Substitutions in a nanobody directed at an actinomycete BON domain protein

The starting design is a nanobody (VHH) of 123 residues, and its target is a BON domain-containing protein from Actinomycetes, or possibly one domain of it.

Target: MLDALPVTDIGKPYKLTLRADATRRAIAEALAPFNGVTVDAVIEDGTVVAIVTLMSEVDKTRVTATLSRYTVPFRLTFQGNS

Starting nanobody: QVQLQESGGGLVQPGGSLRLSCAASGDISNIYAMGWYRQAPGHQRELVAVKYVGGVTKYTESVKGRFTISRDNARKMVYLQMNSLKPEDTAVYYCNARDGLYSGYGTEPDQYWGQGTQVTVSS

Predicted starting complex, target first:
């Protein structure tokens, strides 16, 4: 749910929020073949960054290679490391 | 963990160029972003440039077209090429790295900082 819903066309946070949701969905679709992967997206330094949570480090290389086809910043995290 | 060491700062005349280097040591396998911040006396530290895994690069507006960040993953180096320097670029420049290793949904990434290198642009 967007908090800063469309009050102006020049609202930079509004455009970034929509782009973040689109990014999350696109990355999730691209990673659908991988088991147990979840995707979210956040805003860092005015930029959308995908957060990809993996169940295992063994998928790291393959997921990274898959995502290298896109011009989207991403970070990988691992479920259960805490 | 990750240690960062900057080099390449110094005194330069307006219009001149400098190249900053940042050597990373330790395990950088989970570092998803490396970049440069700067802080002038009496000012808050501000982003200068950041390069994310996957190739996306961001610059603060005042340096666009003049500064270029690059990264050599094999040598664990990140560079900042600074051209057309202005007195307003005078600051301590810090290398930064962000670690994406999981610590919980919604958790801020761990950050590593170098000790800084002084850049002074003066006649």
């Amino acid at each position: 749910m967007l908090d800063a819903l469309p009050v102006t066309d020049i609202g930079k946070p509004y455009k970034l929020t929509l782009r973040a949701d689109a990014t999350r969905r696109a990355i999730a679709e691209a990673l659908a073949p991988f088991n147990g992967v979840t995707v979210d997206a956040v805003i860092e330094d005015g930029t959308v960054v995908a957060i990809v949570t993996l169940m295992s480090e063994v998928d790291k290389t393959r997921v990274t290679a898959t995502l290298s086809r896109y011009t989207v910043p991403f970070r990988l995290t691992f479920q259960g490391n805490s | 963990q990750v240690q960062l060491q900057e080099s390449g700062g110094g005194l330069v005349q307006p219009g001149g160029s400098l190249r900053l280097s940042c050597a990373a040591s330790g395990d950088i396998s989970n570092i998803y972003a490396m970049g440069w911040y700067r802080q002038a006396p009496g000012h808050q530290r501000e982003l200068v440039a950041v390069k994310y895994v996957g190739g996306v690069t961001k610059y603060t507006e005042s340096v666009k077209g003049r500064f270029t960040i690059s990264r050599d993953n094999a040598r664990k180096m990140v560079y900042l090429q600074m051209n057309s320097l202005k007195p307003e670029d005078t600051a301590v420049y810090y290398c930064n790295a962000r670690d994406g290793l999981y610590s919980g949904y919604g958790t801020e990434p761990d950050q590593y900082w170098g000790q800084g290198t002084q850049v002074t642009v003066s006649s």

Residues are numbered sequentially along each chain, not by an antibody convention. All structures here are models, and every stated effect on binding comes from calculation rather than experiment.

The nanobody sits against the target's strands and adjoining loops. In CDR1, S29 and N30 hydrogen-bond to target K60, while Y32 hydrogen-bonds to target E44 and lies against R75. In CDR2, Y52 hydrogen-bonds to target D45 and, with V53 and V56, covers a nonpolar patch formed by target V49, P73 and F74. In CDR3, R98 forms salt bridges with target E44 and D45, L101 and Y102 meet target F78, and P109 rests on target R75. Each mutant is made from, and compared with, the best design so far, called the parent.

1. S29->R with Y32->H is predicted to be deleterious. In the parent, S29 makes a backbone hydrogen bond to target K60, and Y32 contacts target E44 and R75. The mutant cannot be placed reliably. Arginine may be repelled by the lysine, or histidine may be too short to replace tyrosine, but the two effects cannot be separated.

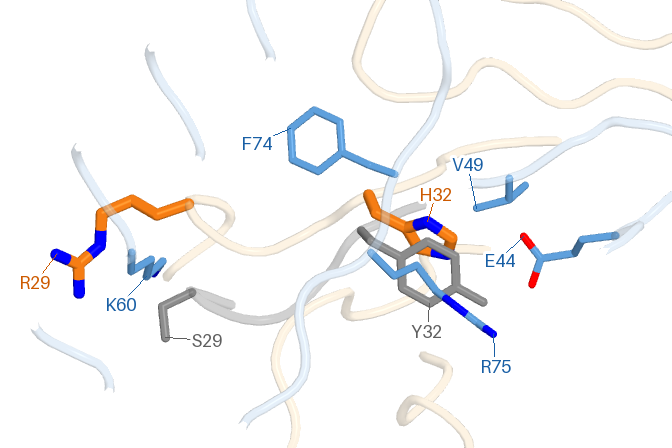
Y32->H and S29->R near target E44, K60 and R75, with old side chains in gray, new ones in orange and target residues in blue. These views use one predicted model apiece and draw its polar contacts as dashes; the discussion ignores those that don't recur across predictions.

2. Y102->Q is predicted to be neutral, and the parent stays. The tyrosine lies against target F78 and N81, whereas glutamine only grazes R75, T77 and F78. The ring's contacts therefore seem dispensable.

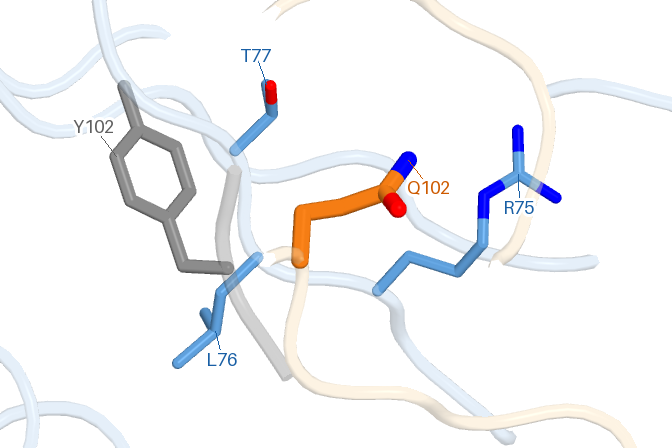
Y102->Q beside target R75, L76 and T77, with the old binder laid onto the new pose.

3. Y32->V is expected to hurt, and leaves the binding mode uncertain. Valine has neither the hydroxyl to bond with target E44 nor a broad ring to lay against R75. As a single substitution, it shows that the model depends on something tyrosine supplies here.

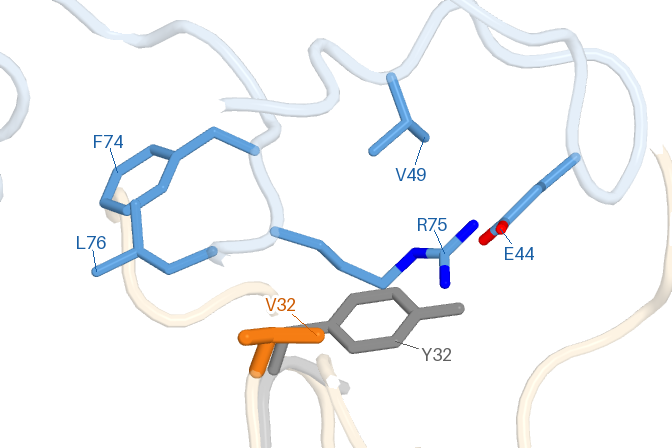
Y32->V with target E44, V49 and R75.

4. A mutant carrying G100->D, Y102->V and P109->R is less likely to bind, by the model, and has no dependable placement. In the parent, G100 skims target R75 to T77, Y102 meets target F78 and N81, and P109 rests on target R75. Aspartate might crowd the strand, or the new arginine might repel R75; no one substitution can be blamed.

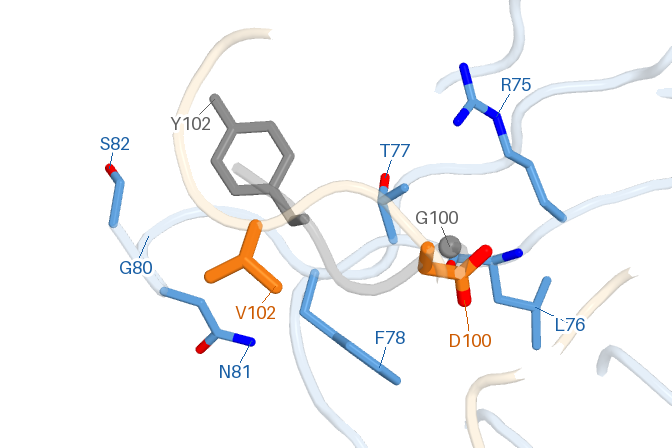
Y102->V and G100->D along target R75 to F78, with the mutant laid onto the parent's pose.

5. P109->G alone is predicted to be deleterious, and the model no longer settles on a complex. Glycine removes the ring that rests on target R75 and frees a backbone that proline restrains. Both the contact and the stiffness of CDR3 may matter.

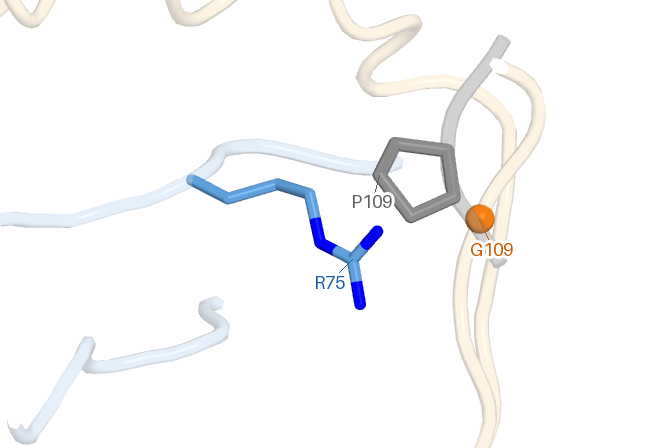
P109->G next to target R75.

6. Together, G54->F, K58->Q and Y102->M are predicted to be neutral. F54 reaches target T64, S68 and F74, where glycine had no steady partner. Q58 hydrogen-bonds to target T47, which lysine only brushed, and M102 lies on target T77 in place of F78 and N81. Binder V53, however, loses target F74. Gains and losses may cancel, and the parent is retained.

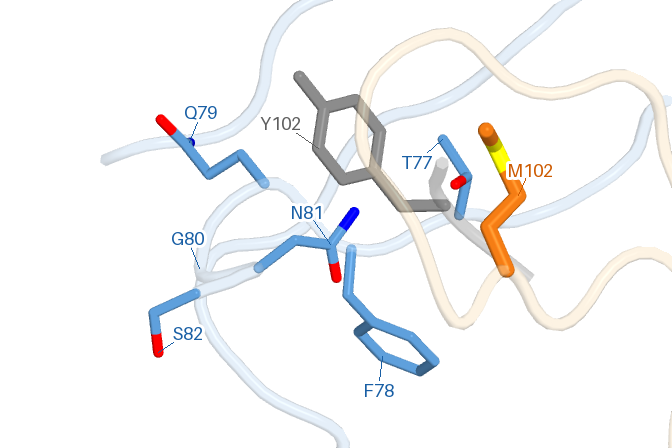
Y102->M beside target T77, F78 and N81.

7. Y52->F with Y105->F is expected neither to help nor to hurt, so the starting design remains the parent. F52 gives up the hydrogen bond to target D45, keeps V49 and P73, and adds T47. Position 105 leaves target D40 and just reaches S82. Elsewhere, binder G100 gains a backbone bond with target L76 and binder V56 meets T47, while binder V53 loses F74. The hydroxyl at 52 appears unnecessary.

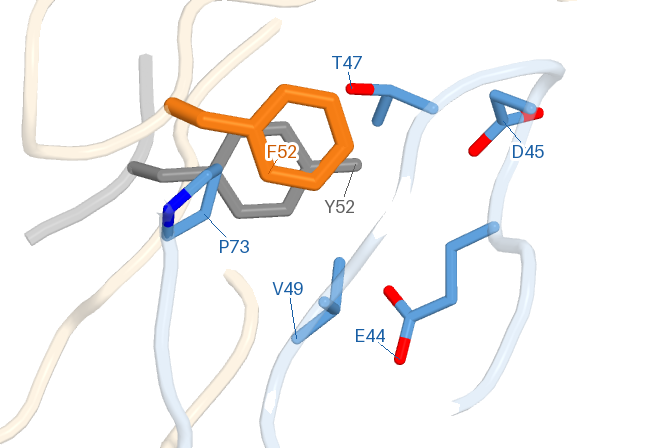
Y52->F among target D45, T47, V49 and P73.

8. The combination Y52->F, V53->T and G54->N is predicted to be beneficial and becomes the parent. F52 again lies on target T47, V49 and P73. T53 lets go of target F74, but N54 hydrogen-bonds to the backbone of target V72. In CDR3, the backbones of G100 and S103 gain bonds to target T77 and R75 respectively, and Y105 meets target V42. Since Y52->F brought no gain in mutant 7, its neighbors may be responsible, though neither is tested alone.

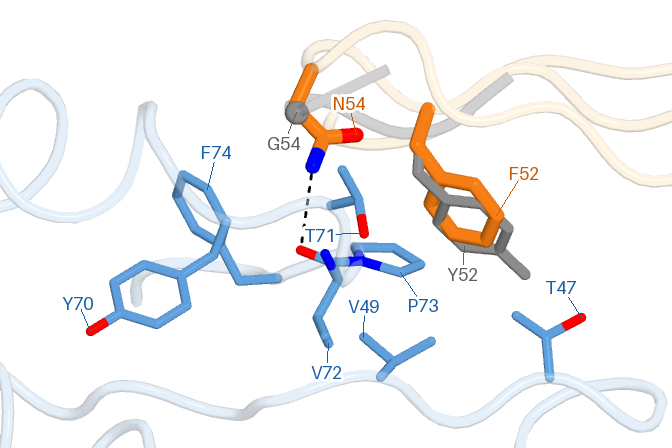
Y52->F and G54->N near target T47, V49, V72 and P73.

9. N30->L is expected to help, and is carried forward. The asparagine by now only grazes target K60, whereas leucine lies against target F74, a suitable nonpolar partner. The pose also shifts. Binder Y32 adds target V49 and P73, and binder V50 meets D45. Lost are the bonds from binder Y37 to target D45 and from binder N54 to target V72, along with F52's contact with target V49. The benefit may come from this reseating as well as from the leucine itself.

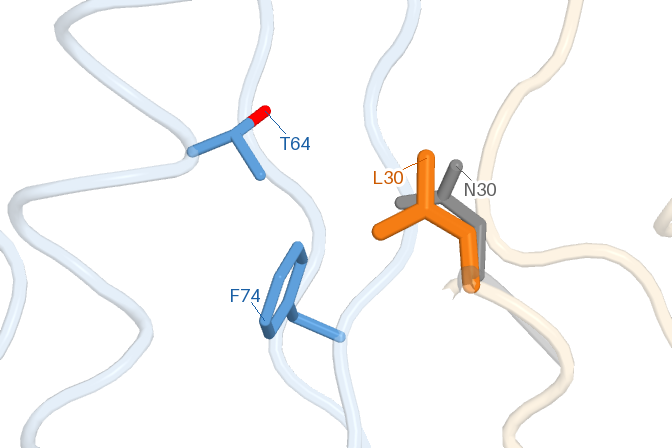
N30->L by target T64 and F74, with the old binder laid onto the new pose.

10. T53->W, Y102->N and S103->Q together are predicted to be strongly deleterious, and yield no credible arrangement. In the parent, T53 lightly touches target T71 and P73, Y102 pairs its backbone with target L76 and lies on T77, and S103 has no steady partner. Tryptophan may be too bulky, or the CDR3 changes may disturb the backbone pairing.

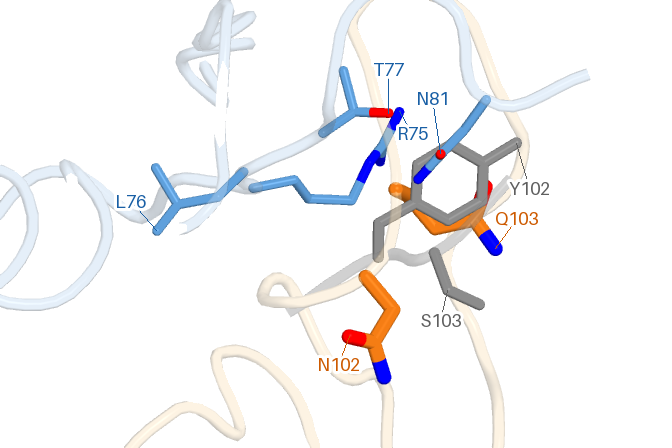
Y102->N and S103->Q near target R75, L76 and T77, with the mutant laid onto the parent's pose.

11. With Y32->S, G104->P and Y105->D, the nanobody is much less likely to bind, by the model, and its position is unresolved. Y32 now hydrogen-bonds to both target E44 and R75 and covers V49 and P73, a span serine cannot match. G104 and Y105 make only glancing contacts around target N81. Losing Y32 is a plausible cause, though proline could also distort the loop.

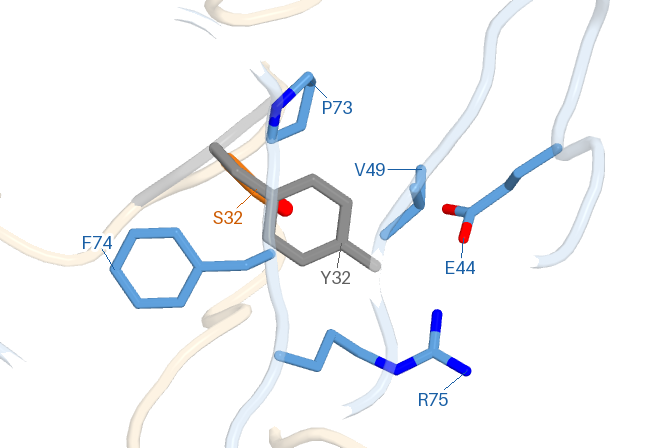
Y32->S among target E44, V49, P73 and R75, with the mutant laid onto the parent's pose.

12. Y32->F with L101->F and S103->G is expected to hurt greatly; no trustworthy complex emerges. Phenylalanine at 32 keeps the ring but lacks the hydroxyl for bonding to target E44 and R75. L101 fits against target K60, L76 and F78, where a ring may be too large. S103 has no steady contact, but glycine could loosen the loop. The result does not isolate the hydroxyl's role.

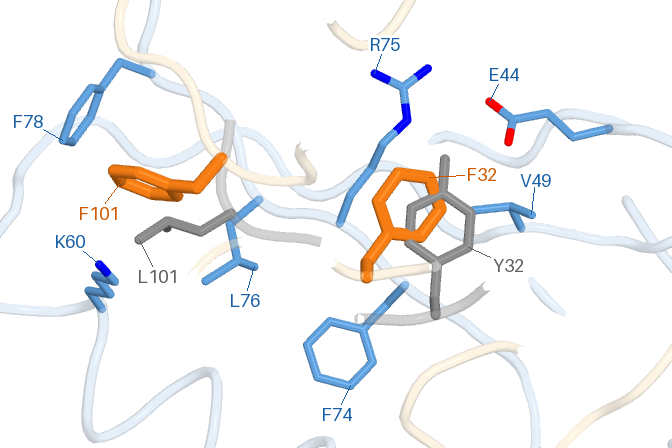
Y32->F and L101->F with target E44, K60, R75, L76 and F78.

13. Y102->A with Y105->D is predicted to be strongly beneficial, and this mutant becomes the parent. A102 loses the contact with target T77 but keeps the backbone bond with L76. D105 only brushes target I51, T77 and S82, much as tyrosine brushed G80 and N81. Binder G106 gains a backbone bond to target R75, and binder N54 settles against target T71. Removing two large rings may let CDR3 fit the strand better, although the credit cannot be divided. Y105->D, also present in mutant 11, is evidently not harmful in every setting.

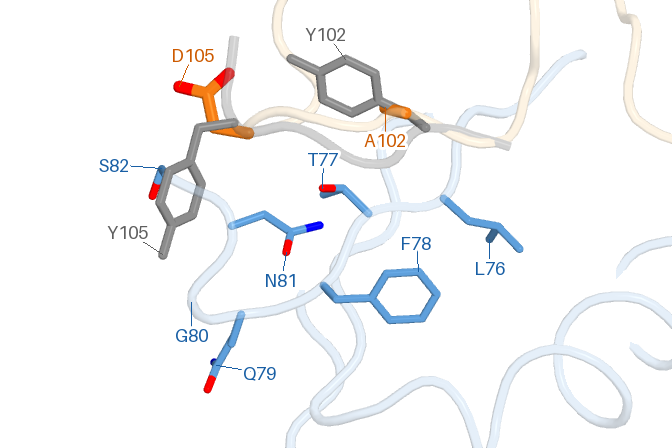
Y102->A and Y105->D along target L76, T77, N81 and S82.

14. A large deleterious effect is predicted for Y32->R with R98->H, and the model cannot position the mutant with confidence. Arginine at 32 replaces tyrosine's bonds and ring contacts with a positive charge near target R75. Histidine at 98, shorter and mostly uncharged, is unlikely to preserve the salt bridges with target E44 and D45. Either loss could suffice.

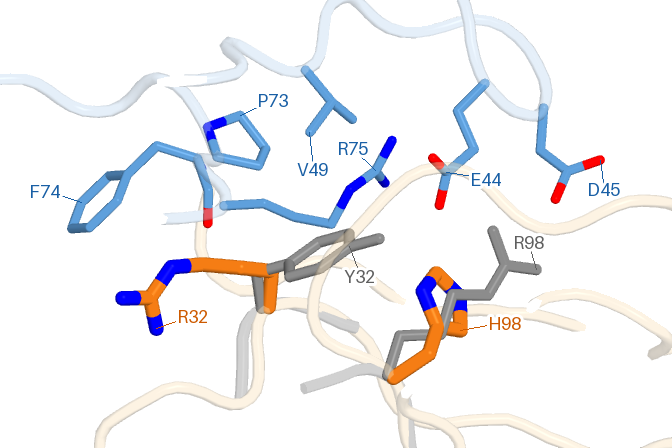
Y32->R and R98->H near target E44, D45 and R75, with the mutant laid onto the parent's pose.

15. K58->Y is expected to hurt severely, leaving no well-defined complex. In this parent, K58 lies against target D45 and forms a salt bridge with it, which tyrosine cannot do. Glutamine was tolerated in mutant 6, but that parent lacked the salt bridge. The charge probably matters in the present pose, and the ring's bulk may add to the cost.

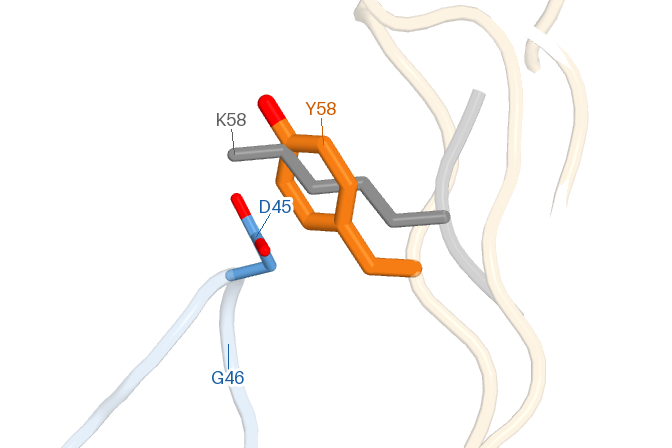
K58->Y beside target D45 and G46.

16. D105->G makes the nanobody less likely to bind, by the model, and is not kept. Glycine gains a backbone hydrogen bond to target T77, while aspartate has only faint contacts with I51, T77 and S82. The contacts do not explain the loss; added loop flexibility is one possibility.

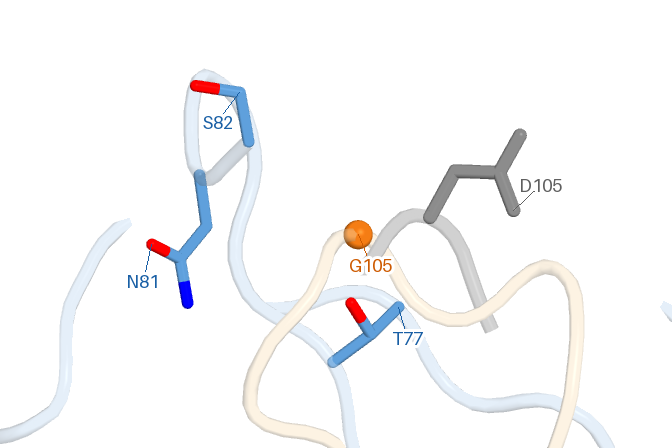
D105->G near target T77, N81 and S82.

17. T107->V is predicted to be neutral, and the parent stands. Both residues hydrogen-bond to target R75 through the backbone, so replacing a hydroxyl with a methyl group seems to matter little.

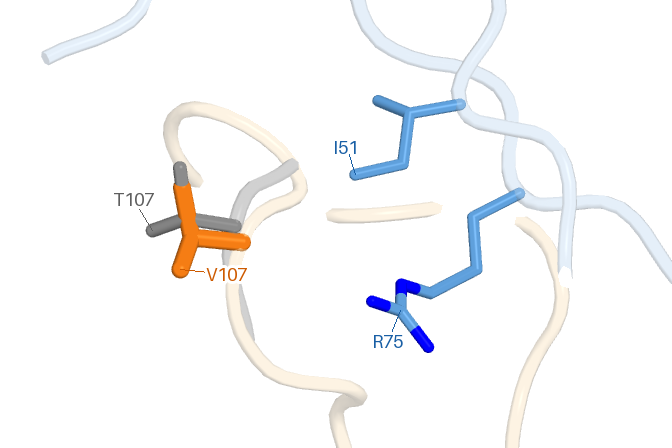
T107->V next to target I51 and R75.

The best design is mutant 13, which carries N30->L, Y52->F, V53->T, G54->N, Y102->A and Y105->D. It is predicted to be much more likely to bind than the starting design, and its interface is modelled with confidence.

Final nanobody: QVQLQESGGGLVQPGGSLRLSCAASGDISLIYAMGWYRQAPGHQRELVAVKFTNGVTKYTESVKGRFTISRDNARKMVYLQMNSLKPEDTAVYYCNARDGLASGDGTEPDQYWGQGTQVTVSS

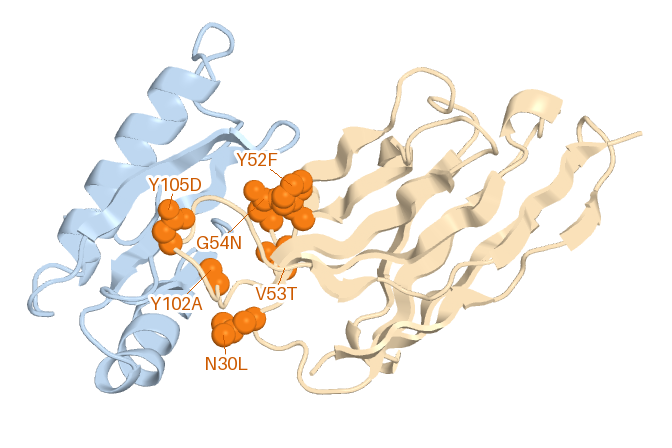
The whole final complex, with the target in pale blue, the binder in pale orange and side chains that differ from the start as orange spheres.

Against this target, the predictions favor positive charge facing the acidic pair E44 and D45, supplied by binder R98 and K58. They favor tyrosine at binder position 32, bonding to target E44 and R75 while covering V49 and P73; every mutant that replaces it fares worse, though only valine is tested alone. Nonpolar side chains suit the nearby surface, with binder L30 on target F74, F52 on target T47 and P73, and L101 on target K60 and F78.

Along the target strand from R75 to T77, the favored contacts are mostly hydrogen bonds from the CDR3 backbone, at G100, A102, G104, G106 and T107, with P109 resting on R75. Alanine at 102 and aspartate at 105 are favored as a pair over two tyrosines, while 107 accepts threonine or valine. The predictions argue against replacing binder Y32, trading K58 for an aromatic ring, or putting glycine at 105 or 109, and they suggest caution in removing the charge of R98.